Interviewer: What is the target, and where is the site?

Designer: It is an HPt domain-containing protein from Fibrisoma, possibly just one domain of it. The site is mostly helical and rich in charged side chains, and includes a short loop and the end of the chain. All structures and binding effects here are computed predictions, with no experimental measurements behind them.

Interviewer: The target sequence is: MTPQNQDTQQLMTVTLQGLQGDVTTLAPQANDLIEQWNKVLGEGYDTRDDVADELYQLKRVLAEGRIAQIASSLHTLCKLTRRAADTADEDTAAQLRQLADTLDDASARIAQSR

The starting antibody Fv, numbered sequentially along each chain, is: VH: QVQLVQSGAEVKKPGSSVKVSCKASGGTFSSRIISWVRQAPGQGLEWMGWIVSNIGNTNYAQKFQGRVIITADESSNTAYMELNSLKSEDTAVYYCAKNGYIKDTDSGDIYYIGLPIWGQGTMVTVSS VL: DIVLTQTPLSLPVSLGDQASISCRSSQSLTYSDGITFLHWYLQKPGQSPKLLIYKGSYRASGVPDRFSGSGSGTDFTLKISRVEAEDLGVYFCSQDYNDEYITFGAGTKLELK

A model of the two together, with the target as the first chain:
């Protein structure tokens, strides 16, 4: 497994664990999550600047407890992750699409929890 | 830089419905949240609800629950507010407004800053 | 619902006066991380509202430094150090705490004596 594929699996694991409960509890971990996301989607993709901007918005809305905006940011990250997958090799693309599915499920759950 | 342009004034009869549009254009950052706020003549501002345009999620003020429908068409950057079962007390100017945010160039952080961007308003008159 | 109470509702002034407008919230608008979810708007006659102050004390782009906001928790104040003719209109405080609902104060009309 390539280093990028290991980073993607680790991010997916942390994201799933963090999103199973109250999403506002992720705020203390936001900087670490942003750093892991940047390892996966920050380099080698033309969506990198859009991803970076969305991650900093997610950090702020997590800190402010803005549930609907958290769901919106996760949905946008889902779309950006799928676009990155369209340009990746087959193995990386499959993992990126799994991450995108995880984000979409989390976004829907969080939007409904209000 | 972002501009919100609303549909024109309307005159309606009691019991009918109105649908006001709000089209966004310009800008490099914009919130996906669009609020609707109304103001009856000589009165204060009254928030009606908002929509998160990219996921379709809405939240309505209790006063308007069941009468207001807020929708968005992300492909045309347009939001809509429909108010049903109109009464004379619904005579008001209806505004759309978007949350804004700024990017701190030093930290990269993005900050929400209330409602910096408002449409020009749409007068809706309800009279028999 | 979070109720915002503004005082005074009408504030007659002469040009050059100092002005002070109060907004009191029925519950704290300061989140556990210190962020304050209170904003101030000015609506001039015949115009849409315009953001003046966000998050209690930060001036929006293009807002002159004669406007200042202060306060935390439940008590907030907007001050104008020297009122100019362009400052006349109705001032509203607003809250968007935890993005549940937005509410507005009733407004304070700043007008010439």
């Amino acid at each position: 497994m390539t280093p990028q594929n290991q980073d993607t699996q680790q991010l997916m694991t942390v994201t799933l664990q963090g999103l199973q409960g109250d999403v506002t509890t992720l705020a203390p971990q936001a900087n670490d999550l942003i750093e892991q996301w940047n390892k996966v989607l920050g380099e080698g993709y033309d969506t990198r600047d859009d991803v970076a901007d969305e991650l900093y918005q997610l950090k702020r809305v997590l800190a402010e407890g803005r549930i609907a905006q958290i769901a919106s940011s996760l949905h946008t990250l889902c779309k950006l992750t799928r676009r990155a997958a369209d340009t990746a090799d087959e193995d990386t693309a499959a993992q990126l699409r799994q991450l995108a599915d995880t984000l979409d499920d989390a976004s829907a759950r969080i939007a409904q929890s209000r | 830089q972002v501009q919100l342009v609303q549909s024109g004034a309307e005159v309606k009869k009691p019991g009918s419905s109105v649908k006001v549009s709000c089209k966004a254009s310009g800008g490099t950052f914009s919130s996906r949240i669009i609020s609707w706020v109304r103001q009856a003549p000589g009165q204060g501002l009254e928030w009606m609800g908002w929509i998160v345009s990219n996921i379709g999620n809405t939240n309505y003020a209790q006063k308007f629950q069941g009468r207001v429908i807020i929708t968005a068409d992300e492909s045309s950057n347009t939001a809509y507010m429909e108010l049903n079962s109109l009464k004379s007390e619904d005579t008001a100017v209806y505004y759309c407004a978007k949350n804004g945010y700024i990017k701190d160039t030093d930290s990269g952080d993005i900050y929400y800053i209330g409602l910096p961007i408002w449409g020009q308003g749409t007068m809706v008159t309800v009279s028999s | 619902d979070i109720v915002l109470t503004q005082t005074p509702l009408s504030l007659p002034v002469s040009l050059g006066d100092q002005a002070s407008i109060s907004c009191r919230s029925s519950q704290s608008l300061t989140y556990s991380d210190g962020i304050t979810f209170l904003h101030w708007y000015l609506q001039k006659p015949g115009q849409s509202p315009k953001l003046l102050i966000y998050k209690g004390s930060y001036r929006a782009s293009g807002v002159p430094d004669r406007f200042s906001g202060s306060g935390s928790g439940t008590d907030f104040t907007l001050k104008i150090s020297r009122v100019e003719a362009e400052d006349l209109g109705v001032y509203f405080c607003s809250q968007d705490y935890n993005d549940e609902y937005i509410t507005f104060g009733a407004g304070t009309k700043l007008e010439l004596k």

The first design pairs heavy-chain Asp109→Leu with light-chain Asp99→Thr. Asp109, in CDR-H3, forms a salt bridge with target Lys59, and Asp99, in CDR-L3, rests against target Arg66. Can I order it without worrying about losing binding?

Designer: No, predicted binding drops sharply, and no reliable pose emerges. Two acids near positive target residues disappear together, so neither mutation can be singled out. The starting design remains the reference, the best so far.

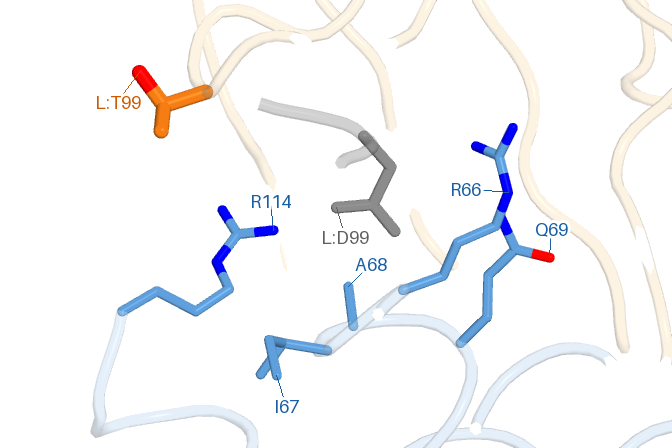
Light-chain Asp99→Thr, overlaid on the starting pose near target Arg66, Ile67 and Ala68, with the old side chain gray, the new one orange and the target blue. In every panel, a dashed line is a polar contact in that particular model; the discussion ignores those that don't recur across predictions.

Interviewer: Heavy-chain Asn57, in CDR-H2, only grazes target Ala111. Which way does binding move with Asn57→Glu?

Designer: Upward, in the prediction. Glu57 packs against Ala111 and forms a salt bridge with target Arg114, which probably outweighs the lost packing of heavy-chain Arg32 on target Thr76. This becomes the reference.

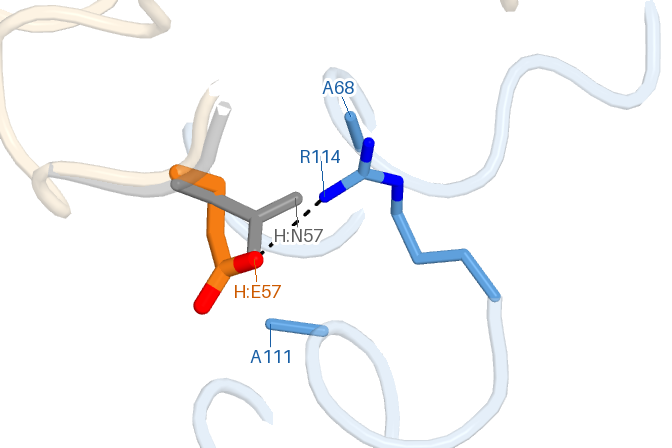
Heavy-chain Asn57→Glu with target Ala68, Ala111 and Arg114.

Interviewer: Light-chain Asp99 now touches target Arg66 and hydrogen-bonds to the backbone of Ile67 and Ala68. Would Asp99→Arg bind less well than the reference?

Designer: Yes, far less well by prediction, with no dependable pose. Arginine cannot accept those hydrogen bonds and probably repels Arg66. Asp99 stays.

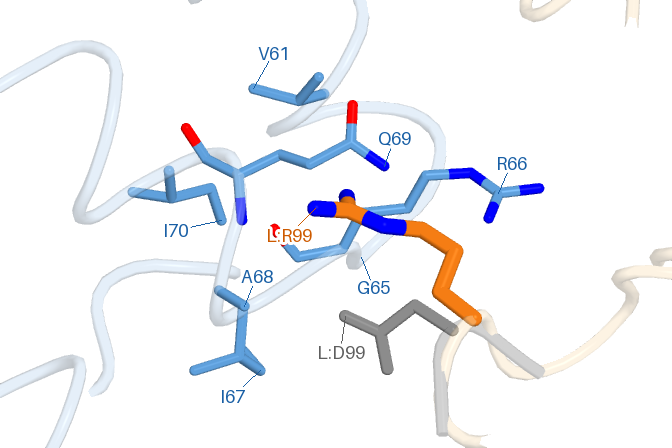
Light-chain Asp99→Arg, overlaid on the reference pose near target Arg66, Ile67 and Ala68.

Interviewer: Heavy-chain Thr58 hydrogen-bonds through its backbone to target Arg114. Any penalty from Thr58→Ile?

Designer: None is predicted, and no bonus either. Ile58 only brushes Arg114, so that hydrogen bond seems dispensable. The reference keeps threonine.

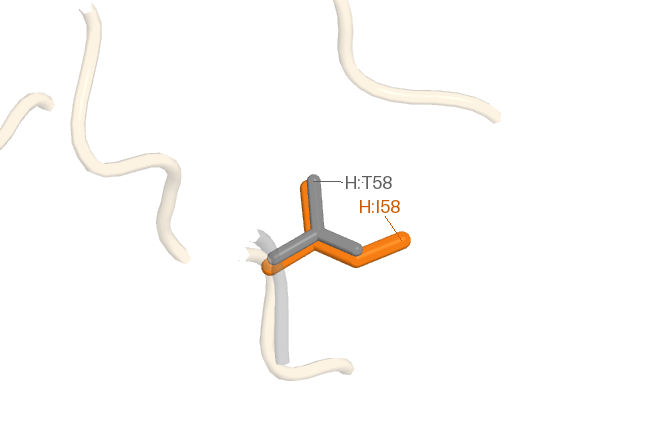
Heavy-chain Thr58→Ile, with no target residue near enough to draw.

Interviewer: Heavy-chain Ile110 lies against target Tyr56. After Ile110→Tyr, does binding go down?

Designer: No, it is expected to stay level. The ring covers target Asp53, Tyr56 and Gln57, and the backbone hydrogen-bonds to Arg60. However, heavy-chain Tyr112 loses its hydrogen bond to Gln57, so gains and losses may cancel. The reference is unchanged.

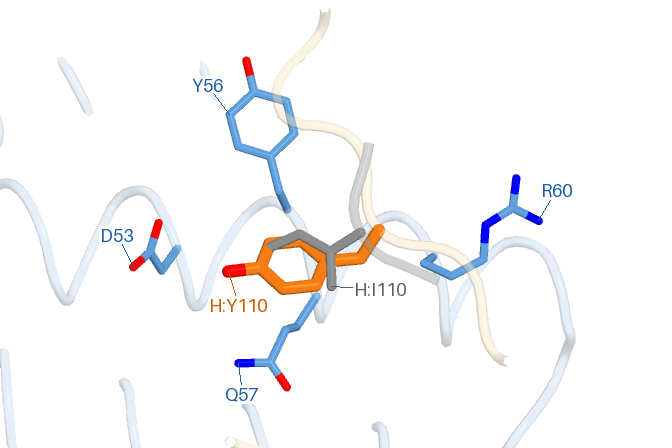
Heavy-chain Ile110→Tyr with target Asp53, Tyr56, Gln57 and Arg60.

Interviewer: Heavy-chain Arg32, in CDR-H1, lightly touches target Glu54, Gln57 and Ser72, while light-chain Tyr97 has no lasting contact. Do Arg32→Phe and Tyr97→Ser together make the antibody less sticky?

Designer: No, it is modelled as about equally sticky. Phe32 makes no stable contact and Ser97 just reaches target Arg66. Neither position seems to contribute much in this reference, and neither mutation is kept.

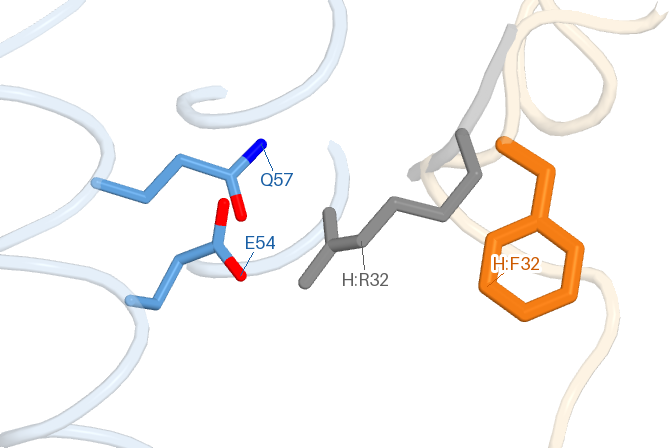
Heavy-chain Arg32→Phe with target Glu54 and Gln57.

Interviewer: Back to heavy-chain Asp109 and its salt bridge with target Lys59. Is Asp109→Glu safe to order?

Designer: Predicted binding holds steady. The longer acid pairs with target Arg60 instead, apparently an even trade. Aspartate stays.

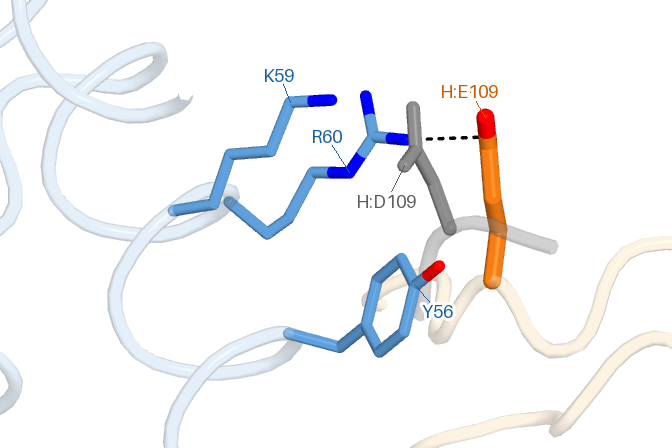
Heavy-chain Asp109→Glu with target Tyr56, Lys59 and Arg60.

Interviewer: And the direction for heavy-chain Asp109→Leu alone, at that same Lys59 contact?

Designer: Steeply downward in the prediction, without a credible pose, so it is dropped. Leucine is about aspartate's size but cannot form a salt bridge. This mutation could explain the first design's result by itself, leaving the effect of light-chain Asp99→Thr unknown.

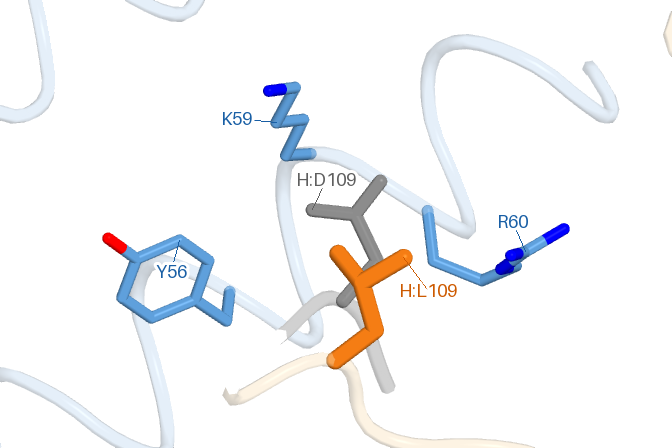
Heavy-chain Asp109→Leu with target Tyr56, Lys59 and Arg60.

Interviewer: Would heavy-chain Asp109→Tyr, again facing target Lys59, bind less well than the reference?

Designer: Yes, less well as computed, and it is set aside. The ring lies against target Lys59 and Arg60, perhaps partly making up for the missing charge. Heavy-chain Thr58 and Tyr112 also lose hydrogen bonds to the target.

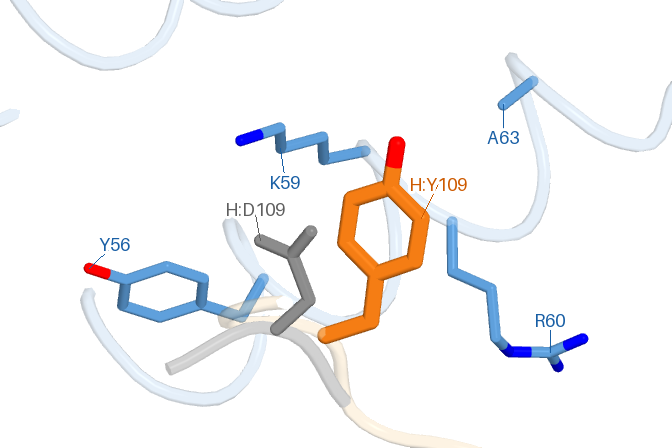
Heavy-chain Asp109→Tyr with target Tyr56, Lys59, Arg60 and Ala63.

Interviewer: Any penalty from heavy-chain Asp109→Val opposite that lysine?

Designer: Yes, a large predicted one, and the pose becomes uncertain. Valine presumably offers neither the charge nor the broad face of a ring. The reference stands.

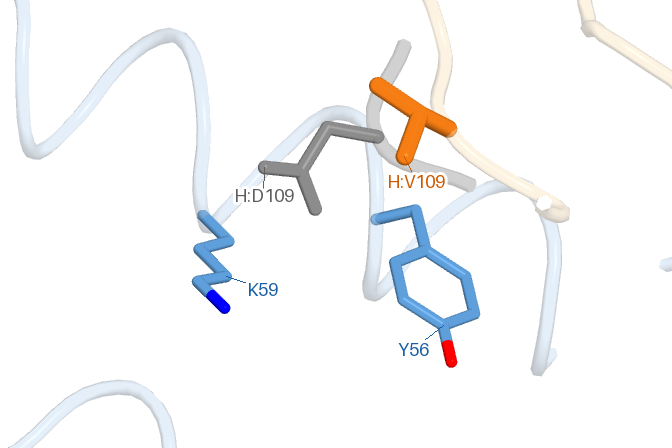
Heavy-chain Asp109→Val with target Tyr56 and Lys59.

Interviewer: Does binding go down with heavy-chain Asp109→Ala at the same salt bridge?

Designer: Yes, predicted binding falls a long way, again with no trustworthy pose. Alanine is too small to crowd anything, which points to the missing acid as the problem. Asp109 remains.

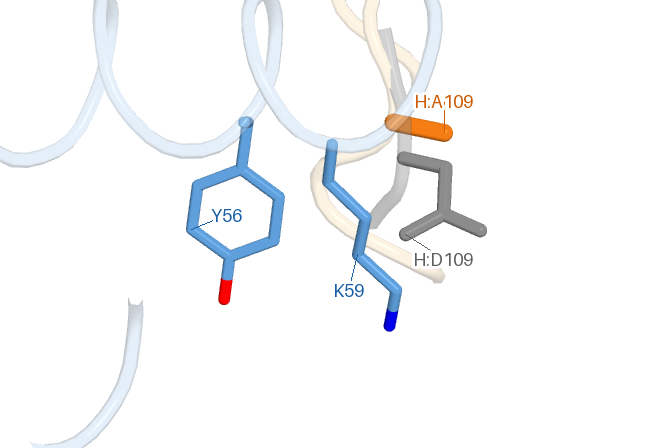
Heavy-chain Asp109→Ala with target Tyr56 and Lys59.

Interviewer: Heavy-chain Ile110 touches target Tyr56, and heavy-chain Tyr112 contacts target Gln57, Val61 and Gln69, hydrogen-bonding to both glutamines. Is the antibody less sticky with Ile110→Tyr plus Tyr112→Ile?

Designer: No, it is predicted to be stickier, and both mutations enter the reference. Tyr110 makes its earlier contacts plus a hydrogen bond to target Asp53, while Ile112 packs against target Arg60, Glu64 and Arg66. Tyr110 alone is neutral, so the gain likely comes from Ile112 or the pairing. The long stems of charged side chains can offer isoleucine a nonpolar surface. The gain comes despite light-chain Lys55 now sitting near the like-charged Arg66.

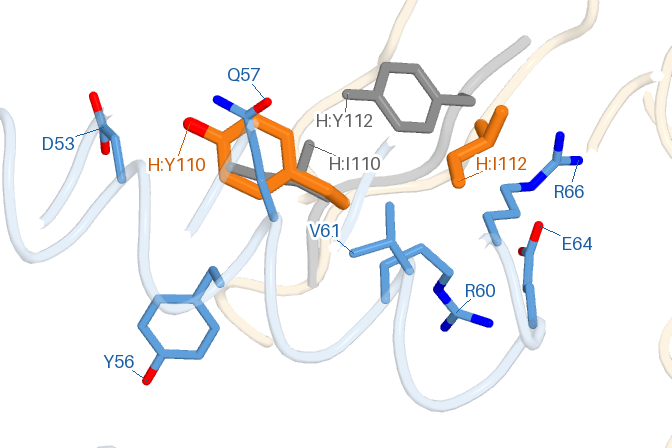
Heavy-chain Ile110→Tyr and Tyr112→Ile with target Asp53, Tyr56, Gln57, Arg60, Glu64 and Arg66.

Interviewer: In this reference, heavy-chain Arg32 has a salt bridge with target Glu54. Can I order Arg32→Ile without losing binding?

Designer: No, binding is expected to drop. Ile32 holds no consistent contact. The earlier phenylalanine replaces an arginine that is hardly engaged, whereas isoleucine removes a salt bridge, which may explain the difference. Arg32 stays.

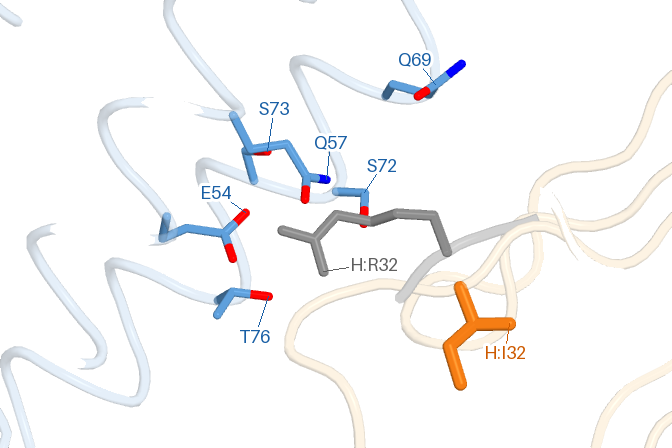
Heavy-chain Arg32→Ile with target Glu54, Gln57 and Ser72.

Interviewer: Which direction for heavy-chain Arg32→Asn, at the same Glu54 contact?

Designer: Downward too, as modelled. Asn32 only skims target Ser72. Polarity apparently cannot replace arginine's reach and charge, so the reference is unchanged.

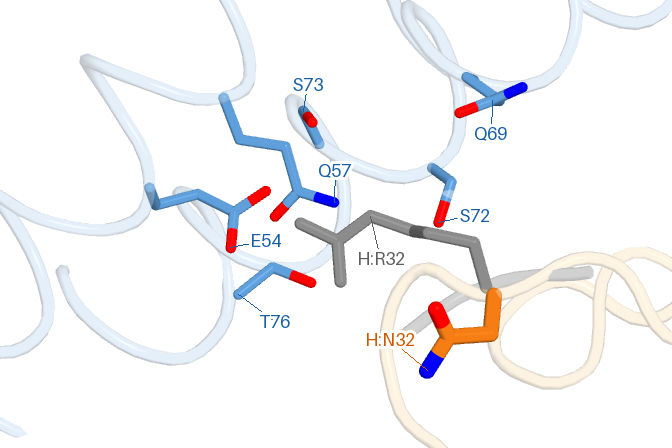
Heavy-chain Arg32→Asn with target Glu54, Gln57 and Ser72.

Interviewer: Heavy-chain Ile112 sits against target Arg60, Glu64 and Arg66. Would Ile112→Leu bind less well?

Designer: Yes, the prediction is weaker binding. Leucine keeps all three partners and adds target Val61, so the contacts don't explain the loss. Isoleucine's branching may suit the loop's shape better, and it is retained.

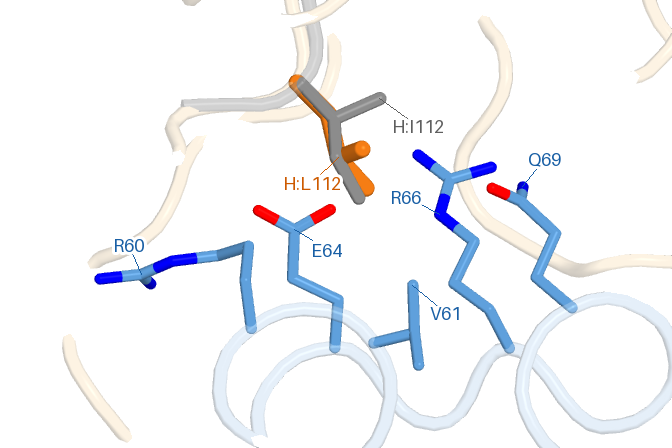
Heavy-chain Ile112→Leu with target Arg60, Val61, Glu64 and Arg66.

Interviewer: Light-chain Asn98, in CDR-L3, has no persistent target contact. Any penalty from Asn98→Arg?

Designer: None; it brings a predicted bonus and joins the reference. Arg98 packs against target Gly65 and hydrogen-bonds to its backbone, probably helped by its length and glycine's lack of a side chain. Light-chain Asp99 meanwhile trades its hydrogen bonds to the target backbone for one to Gln69.

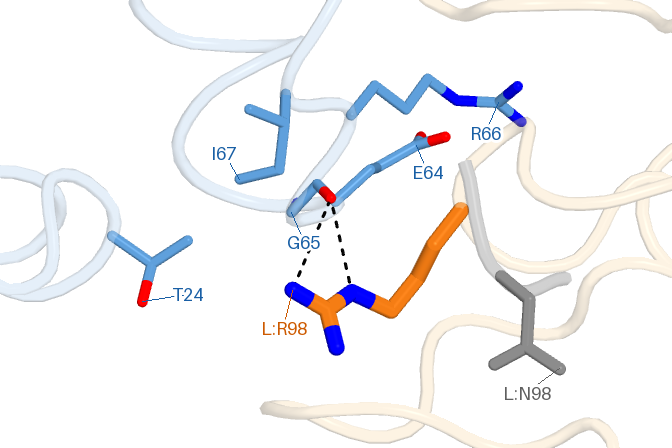
Light-chain Asn98→Arg with target Glu64, Gly65 and Arg66.

Interviewer: Heavy-chain Asp109 still pairs with target Lys59. Does Asp109→Glu lower binding in this reference?

Designer: No, predicted binding stays level. Glu109 keeps the Lys59 salt bridge and leans on target Tyr56, again suggesting that charge matters more than length. The reference keeps aspartate.

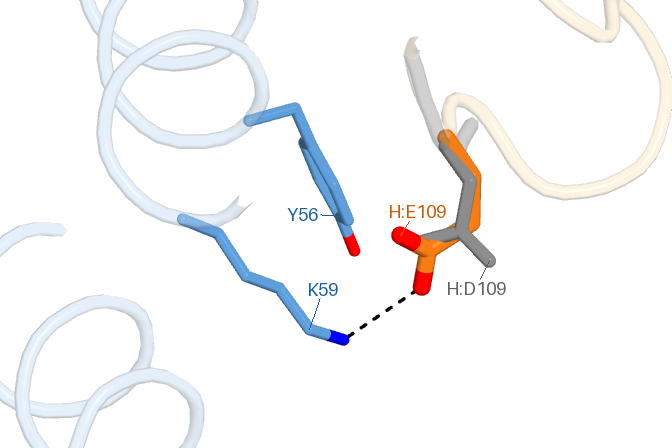
Heavy-chain Asp109→Glu with target Tyr56 and Lys59.

Interviewer: Which design is best overall?

Designer: The one carrying heavy-chain Asn57→Glu, Ile110→Tyr and Tyr112→Ile with light-chain Asn98→Arg. It is predicted to bind far better than the start, with a confidently modelled interface.

Its sequence is: VH: QVQLVQSGAEVKKPGSSVKVSCKASGGTFSSRIISWVRQAPGQGLEWMGWIVSNIGETNYAQKFQGRVIITADESSNTAYMELNSLKSEDTAVYYCAKNGYIKDTDSGDYYIIGLPIWGQGTMVTVSS VL: DIVLTQTPLSLPVSLGDQASISCRSSQSLTYSDGITFLHWYLQKPGQSPKLLIYKGSYRASGVPDRFSGSGSGTDFTLKISRVEAEDLGVYFCSQDYRDEYITFGAGTKLELK

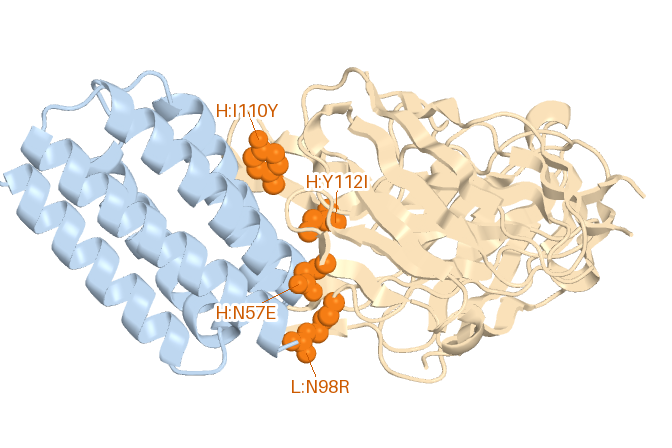
The final complex, with the target pale blue, the antibody pale orange and the side chains that differ from the start as orange spheres.

Interviewer: What does this target want from a binder?

Designer: The predictions favor matched charges. That means an acid at heavy-chain 109 for target Lys59 or Arg60, glutamate at heavy-chain 57 for target Arg114, and aspartate at light-chain 99 beside target Arg66. Arginine suits heavy-chain 32, facing target Glu54, and light-chain 98, reaching the backbone of target Gly65.

For packing, they favor heavy-chain Tyr110 along the target's Asp53–Gln57 stretch together with Ile112 against target Arg60 and Arg66. Heavy-chain Trp50, Asn54 and Ile55 and light-chain Phe37 and Asp96 also contact the target, though they go untested.

They argue most strongly against small or aliphatic residues at heavy-chain 109 and arginine at light-chain 99. Tyrosine at heavy-chain 109, leucine at heavy-chain 112 and removing heavy-chain Arg32 once its salt bridge forms carry smaller predicted costs.